The target is ribosome-binding factor A, a bacterial protein that helps the small ribosomal subunit mature. The site spans the end of a helix, the loop and strand that follow it, and a stretch near the C-terminus.

Target sequence: MKHKRSDKVAETIHTTISTILSRGLNDPRIGFVTITGVEVTDDLHLARIFFTVIGDEAAKKSSEAGLNSAARFIRHELGKVLKMRYTPDILFKYDHSQEYGQRIDDLLREVGTGNDGNDSEDR

The binder is a nanobody with three binding loops, CDR1 to CDR3.

Starting sequence: QLQLVESGGGLVQAGGSMRLSCAASGSISGLVMGWHRQAPGKQRELVAAINNEITIYDDSVKGRFTISRDNTKNTVYLQMNSLKVEDTAVYYCARILLQFGIPVYWGQGTQVTVSS

Modelled complex:
Amino acid sequence: MKHKRSDKVAETIHTTISTILSRGLNDPRIGFVTITGVEVTDDLHLARIFFTVIGDEAAKKSSEAGLNSAARFIRHELGKVLKMRYTPDILFKYDHSQEYGQRIDDLLREVGTGNDGNDSEDR
Amino acid sequence: QLQLVESGGGLVQAGGSMRLSCAASGSISGLVMGWHRQAPGKQRELVAAINNEITIYDDSVKGRFTISRDNTKNTVYLQMNSLKVEDTAVYYCARILLQFGIPVYWGQGTQVTVSS
């Protein structure tokens, strides 16, 4: 069925982690990280958090290290949002399916923003 | 909302250098910040971006442009060296929200004109 509890938990985790990253992790190792998906085990004890990094291998390694060092903080923040007896452990996994062909322009391209100072109001 | 004000643009000869500044109204620590440009008749394109100590550049400017930030002054810089006529554009500072695909916030822009 399309409403498995693990799928709902995964959606909540994805949204929450995306919010955490958007507010900023002030860790010098973390670069241009995008969360591409979250999978939660059926027993709800483990969440696999898939991510990509823009940049070279050094940026990838640096960002992965920063995410791993922040894992306990991130899990603690997740616990505040999830109404669960046990907050899933989290594991960051690099998403190799998006590593090739990805371009900075494709991820950061402006799409009809509502920025009041710079563009027309037609969006 | 974070307000961004660009400065430092103007007229420069090809081969020359120029430094743009972007003053933010609040803390930029931990935020993805970037410079975009829009040449006449073209779409706005990302030039460079920075988060923490990590930087990325469009291929057309690699080795010539350097993005940097000073979190104590809430300021982002773009050092432009070896300028070419094709770098002529309005340059915009932006906060970039990678995770949500929601709007990128812009300043008013600063004109850079490179004469041959």
């Amino acid at each position: 069925m399309k409403h498995k509890r693990s799928d709902k938990v995964a959606e909540t985790i994805h949204t929450t982690i995306s919010t955490i990253l958007s507010r900023g992790l002030n860790d010098p190792r973390i670069g241009f990280v995008t969360i591409t998906g979250v999978e939660v085990t059926d027993d709800l004890h483990l969440a696999r958090i898939f991510f990509t990094v823009i940049g070279d291998e050094a940026a990838k390694k640096s960002s992965e290290a920063g995410l791993n060092s922040a894992a306990r903080f991130i899990r603690h923040e997740l616990g505040k949002v999830l109404k669960m007896r046990y907050t899933p452990d989290i594991l960051f996994k690099y998403d190799h399916s998006q590593e090739y062909g990805q371009r900075i322009d494709d991820l950061l391209r402006e799409v009809g923003t509502g920025n009041d100072g710079n563009d027309s109001e037609d969006r | 909302q974070l307000q961004l004000v660009e400065s430092g643009g103007g007229l420069v000869q090809a081969g020359g250098s120029m430094r743009l500044s972007c003053a933010a109204s609040g803390s930029i620590s931990g935020l993805v910040m970037g410079w975009h440009r829009q040449a006449p008749g073209k779409q706005r394109e990302l030039v460079a971006a920075i988060n923490n100590e990590i930087t990325i550049y469009d291929d057309s400017v690699k080795g010539r442009f350097t993005i940097s930030r000073d979190n104590t002054k809430n300021t982002v810089y773009l050092q432009m060296n070896s300028l070419k006529v094709e770098d002529t554009a309005v340059y915009y500072c932006a906060r970039i929200l990678l995770q949500f695909g929601i709007p990128v916030y812009w300043g008013q822009g600063t004109q850079v004109t490179v004469s041959s």

Residues are numbered sequentially along each chain, not by an antibody scheme. All structures and changes in binding here come from computation, not experiment. Each step makes one or two swaps in the current lead, the best binder so far.

## Step 1: Two polar side chains

What happens with G30N/I56T, which changes CDR1 and CDR2 together?

Result: The pair is predicted to destabilize the complex, so the starting design stays. In that design, G30 brushes the target's G24, L25 and N26, while I56 rests against its F32, I54 and I104. Asparagine may crowd the loop, and threonine offers less hydrophobic surface, but the variant cannot be placed reliably and neither swap can be singled out.

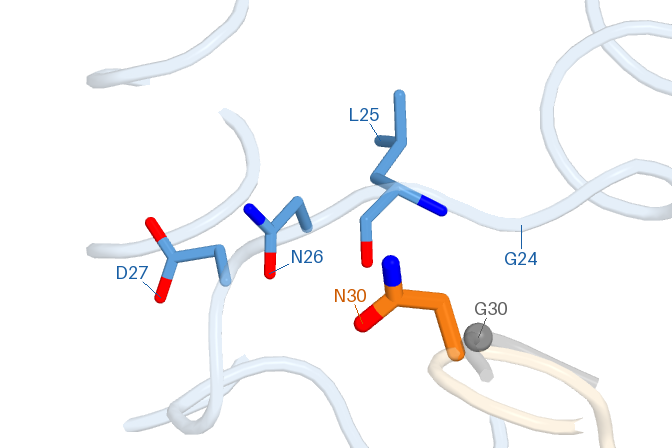
G30N beside target G24, L25, N26 and D27, with the old side chain in gray, the new one in orange and target residues in blue. Dashes in these pictures mark polar contacts in a single prediction; only those that persist from model to model count as bonds in the text.

## Step 2: Removing a side chain

Does it matter if E53G strips a glutamate from CDR2?

Result: Predicted stability is about the same, and the swap is not kept. E53 lies against target P28, whereas glycine makes no lasting contact. The binder shifts and its G30 backbone gains a hydrogen bond to target N26, which may offset the loss.

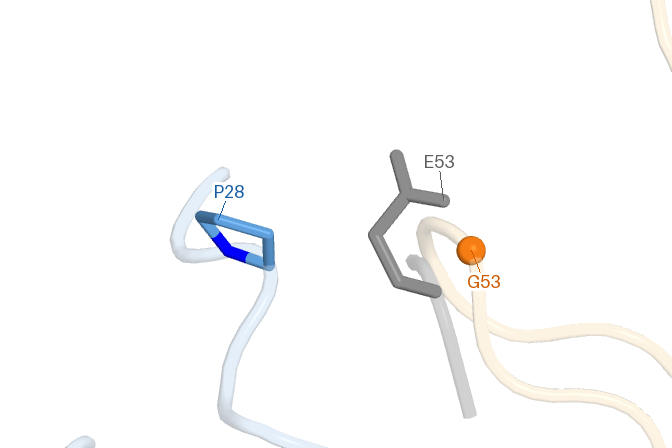
E53G next to target P28.

## Step 3: Two rings replaced

How does the binder fare with F100L/P103S in CDR3?

Result: These swaps are predicted to stabilize the complex, and the variant becomes the current lead. Leucine packs against target S18 as phenylalanine did, while serine gives up proline's faint contact with target T113. The binder repositions, bringing its I102 onto target L107. Removing proline's backbone constraint may help the loop settle, though either swap could be responsible.

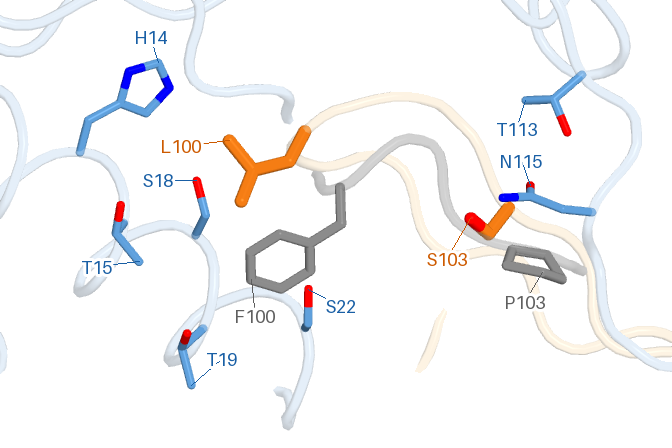
F100L/P103S with target H14, T15, S18, T19, S22, T113 and N115.

## Step 4: An acid and a methyl group

What does L97D/S103T do to the same loop?

Result: The pair is predicted to stabilize the complex, and both swaps join the current lead. L97 only grazes target S22, but aspartate hydrogen-bonds to it, a natural pairing for a serine. T103 lightly meets target L108, where S103 had no regular partner.

As the binder shifts, its L31, I96 and L98 gain packing against target R23, L108 and I104, respectively, while its L46 and I102 leave target L107. The new hydrogen bond plausibly helps, but its share cannot be separated from the rest.

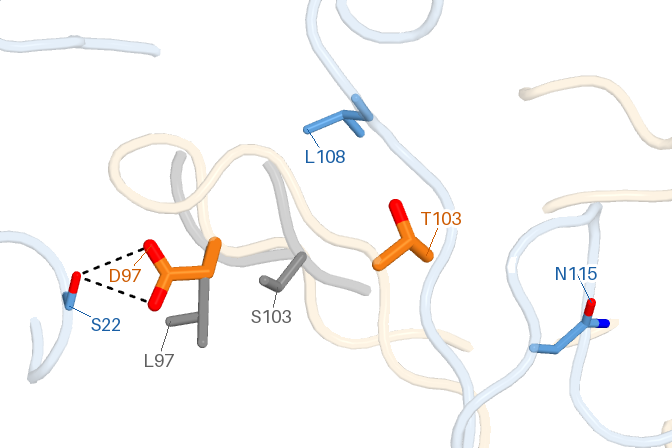
L97D/S103T with target S22, L108 and N115.

## Step 5: Aromatics in two loops

What follows when T55F/R95Y puts rings into CDR2 and CDR3?

Result: The swaps are predicted to destabilize the complex severely and are dropped. In the current lead, T55 skims target F32 and R95 hydrogen-bonds to the backbone of target S22. No dependable arrangement emerges for the variant. Tyrosine probably cannot reproduce the bond made by the long, flexible arginine, though the bulk of F55 could also hurt.

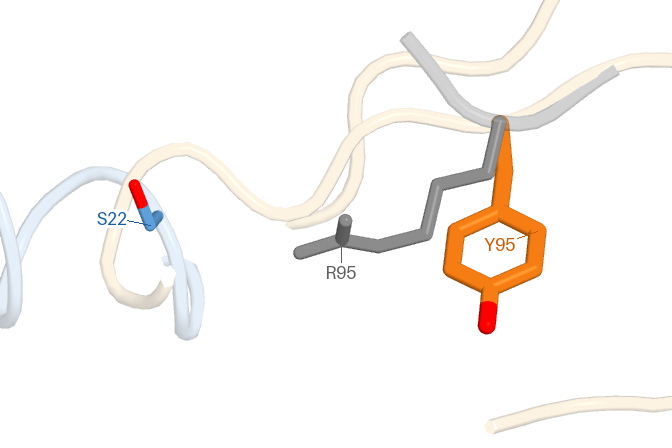
R95Y near target S22, with the variant laid onto the current lead's pose.

## Step 6: Reshaping CDR2

Which way does N51L/I54Y move the balance?

Result: It is predicted to destabilize the complex, so the current lead stands. L51 still packs against target G31 and F32 but cannot make asparagine's hydrogen bond to the G31 backbone. Y54 keeps isoleucine's contacts with those two residues, adds packing against target I30 and A59, and hydrogen-bonds to target S62 and the R29 backbone.

The binder also shifts, trading contacts elsewhere, and its N52 loses a bond to the backbone of target L25. The added contacts apparently fail to repay the disturbed backbone bonds.

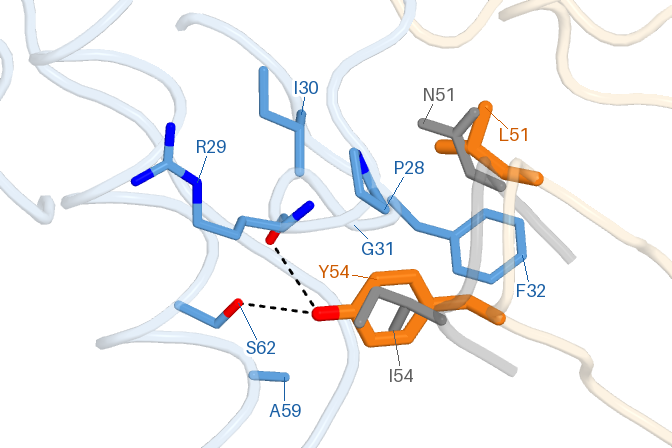
N51L/I54Y among target P28 to F32, A59 and S62.

## Step 7: Neighboring tryptophans

How does CDR3 respond to I102W/T103W?

Result: A large destabilization is predicted, and neither swap is retained. I102 makes only glancing contact with target L108 and V111, as T103 does with L108. Tryptophan could in principle cover such hydrophobic residues, but the variant has no trustworthy position on the target. Two adjacent large rings may be more than the loop can accommodate.

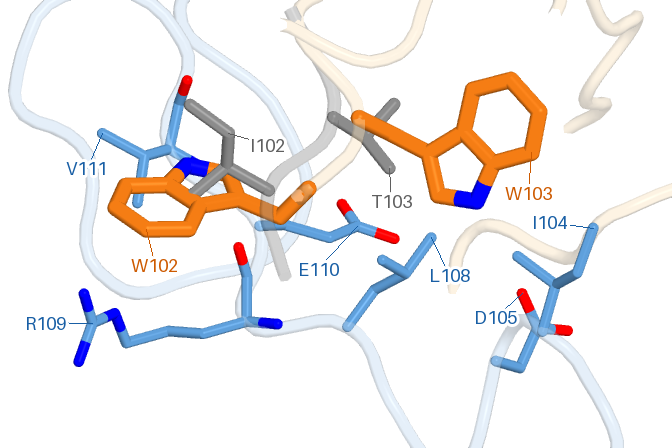
I102W/T103W laid onto the current lead's pose, near target I104, D105 and L108 to V111.

## Step 8: Glycine to aspartate

What is the effect of G30D alone?

Result: This swap is predicted to destabilize the complex greatly and is discarded. G30 sits at the edge of contact with target G24, L25 and N26, and with aspartate there the binding geometry becomes uncertain. Together with step 1, this suggests that the position needs glycine's small size or backbone freedom, with charge perhaps an extra penalty.

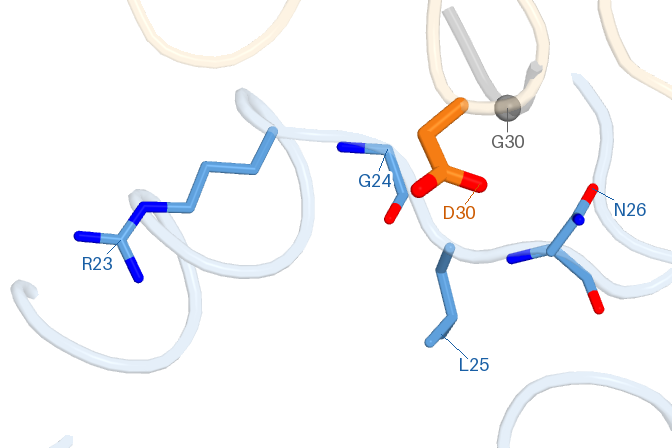
G30D laid onto the current lead's pose, beside target R23 to N26.

## Step 9: Leucine to aspartate

What about the same acid one position along, with L31D?

Result: The complex is predicted to be destabilized, so leucine stays. L31 leans on target R23, and one might expect aspartate to form a salt bridge there. Instead, D31 finds no consistent partner and the binder sits differently. Arginine has a hydrocarbon stem as well as a charged tip, and leucine may be using that nonpolar surface.

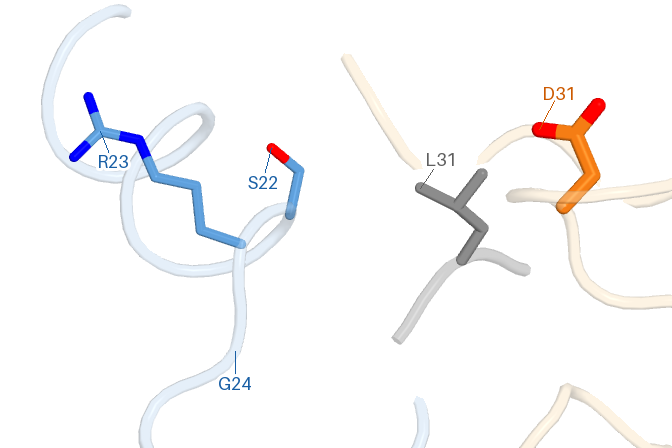
L31D with target S22, R23 and G24.

## Step 10: Amide to imidazole

How does histidine compare with asparagine in the CDR2 swap N52H?

Result: The predicted stability hardly moves, and the current lead keeps N52. Asparagine hydrogen-bonds to the target backbone at L25, D27 and I30. Histidine, also a donor, preserves the L25 and D27 bonds and adds packing against target N26. Nearby gains and losses, including loss of the bond from binder S29 to target N26, seem to cancel.

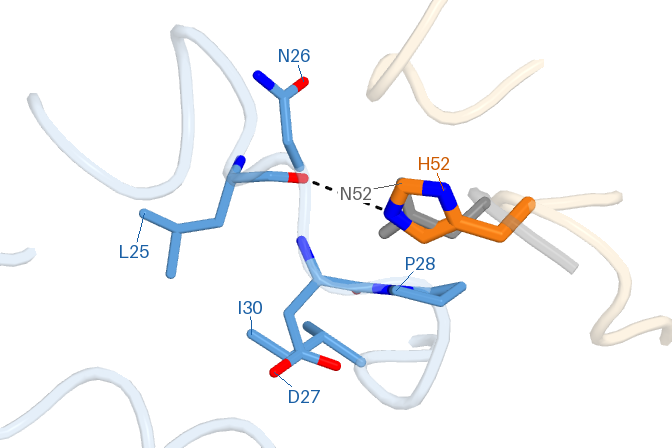
N52H against target L25, N26, D27, P28 and I30.

## Step 11: An isomer and an amide

Does I56L/G101N change the picture?

Result: The pair is predicted to be roughly neutral and is left out. L56 keeps isoleucine's packing against target F32 and I104 and also reaches target I54, as suits a similar hydrophobic side chain. N101 packs against target L107, which glycine only brushes. Binder L31 loses touch with target R23, possibly offsetting these gains.

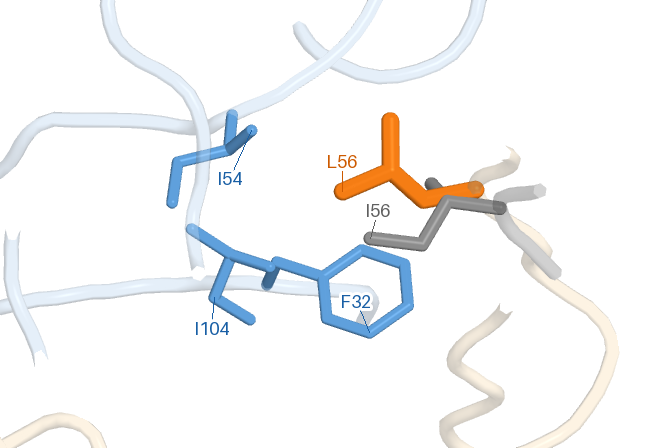
I56L with target F32, I54 and I104.

## Step 12: Removing a hydroxyl

What comes of Y105F at the end of CDR3?

Result: It is predicted neither to stabilize nor to destabilize the complex appreciably, and it is not adopted. Tyrosine has no persistent target contact, and phenylalanine just grazes target G114, against which binder W106 now packs. The hydroxyl therefore seems to contribute little.

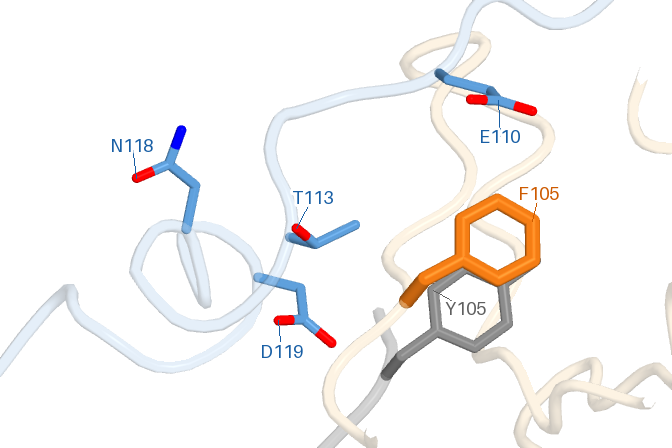
Y105F near target E110, T113, N118 and D119.

## Step 13: Leucine and proline

Where does G101L/T103P leave the complex?

Result: The pair is predicted to destabilize it sharply and is set aside. Position 101 trades faint contacts with target L107 and L108 for one with D106, and P103 loses threonine's light touch on target L108. In the shifted complex, binder I56 and L98 come away from target I104, and binder I96 from target L108. Both swaps restrict the backbone, so either might keep CDR3 from fitting this hydrophobic patch.

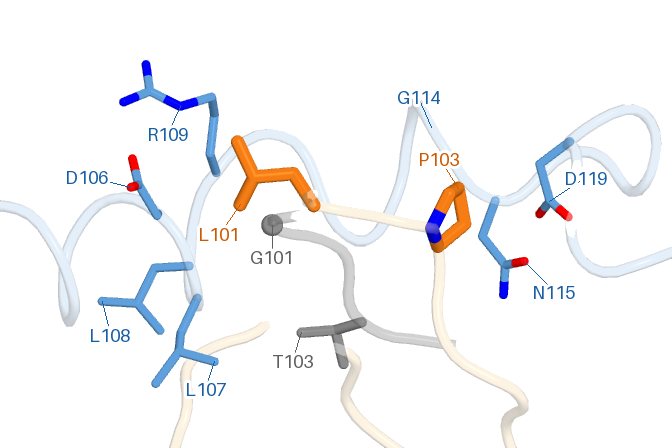
G101L/T103P with target D106 to R109, G114, N115 and D119.

## Step 14: Amide to acid

What happens when N52D changes charge while keeping nearly the same shape?

Result: The swap is predicted to destabilize the complex and is rejected. The bonds to the target backbone at L25, D27 and I30 vanish, D52 holds no lasting contact, and the binder adopts another orientation. Asparagine and histidine can donate hydrogen bonds to backbone carbonyls, whereas charged aspartate cannot, which likely explains the contrast with step 10.

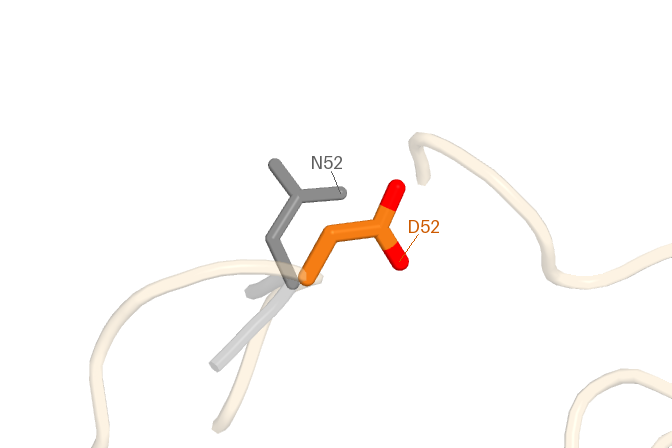
N52D with the current lead laid onto the variant's pose, where no target residue is near enough to draw.

## Step 15: A shorter amide

Does side-chain length matter in the CDR3 swap Q99N?

Result: Predicted stability is essentially unchanged, and Q99 remains. Both amides pack against target S18 and L21 and hydrogen-bond to the backbone of target V33 and I35. The binder shifts, apparently accommodating the shorter reach. Among other exchanges, its L98 gains a backbone hydrogen bond to target T34 but leaves target I104.

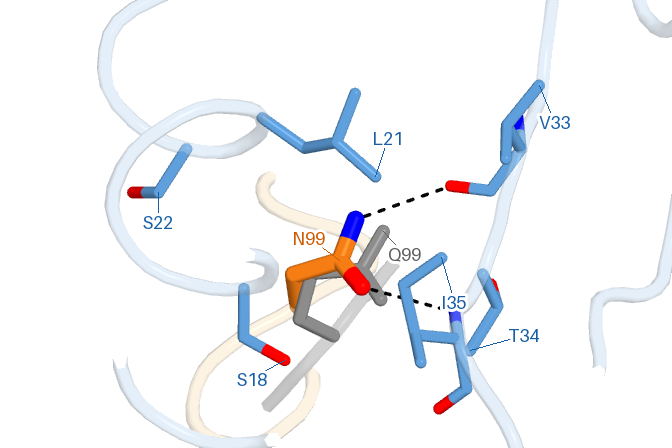
Q99N among target S18, L21, S22, V33, T34 and I35.

## Step 16: Tyrosine to arginine

What does a positive charge do in Y105R?

Result: The swap is predicted to stabilize the complex and enters the current lead. Where tyrosine had no regular partner, arginine forms a salt bridge with target D119 as the binder adjusts its position. Since phenylalanine made little difference here, the gain probably reflects arginine's charge and reach toward the target's acidic tail.

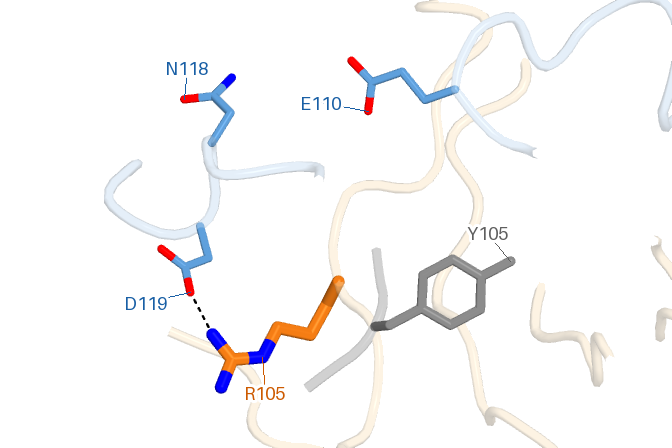
Y105R with target E110, N118 and D119.

## What this target wants

The best design of the series carries L97D/F100L/P103T/Y105R and is predicted to form a far more stable complex than the starting binder, with a confidently modelled interface.

Final sequence: QLQLVESGGGLVQAGGSMRLSCAASGSISGLVMGWHRQAPGKQRELVAAINNEITIYDDSVKGRFTISRDNTKNTVYLQMNSLKVEDTAVYYCARIDLQLGITVRWGQGTQVTVSS

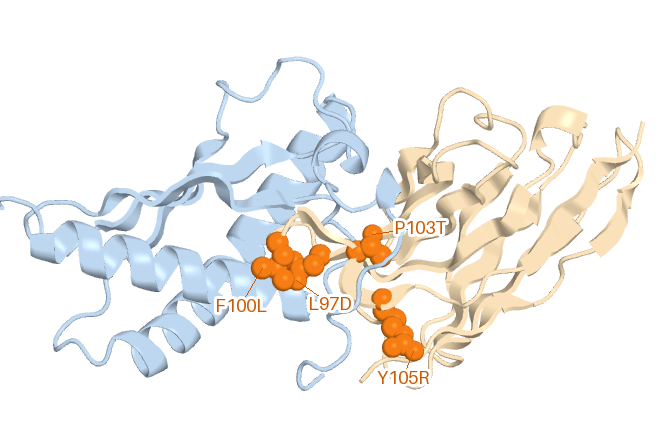
The whole final complex, with the target in pale blue, the binder in pale orange and side chains that differ from the start as orange spheres.

The predictions favor a binder that hydrogen-bonds to the target's exposed backbone. Binder N51 and N52 engage the loop from L25 to G31, R95 engages S22, and Q99 engages the strand at V33 and I35. Other donors can serve, as histidine does at 52 and asparagine at 99.

Around these bonds, the favored side chains are hydrophobic and moderate in size. Binder V32, A49, I54, I56 and L98 surround target F32, while binder L46, I56, I96 and L98 cover the patch formed by target I104 and L108. Binder L31 rests on target R23. Charges appear useful where they find a partner: binder R105 with target D119, binder D58 with target R103, and binder D97 with target S22, though only the first was tested alone.

The predictions argue against aspartate at binder positions 30, 31 and 52, and for keeping glycine at 30. With less certainty, because the swaps came in pairs, they also discourage giving up the hydrogen bonds of N51 or R95 and loading positions 101 to 103 with bulky or rigid residues.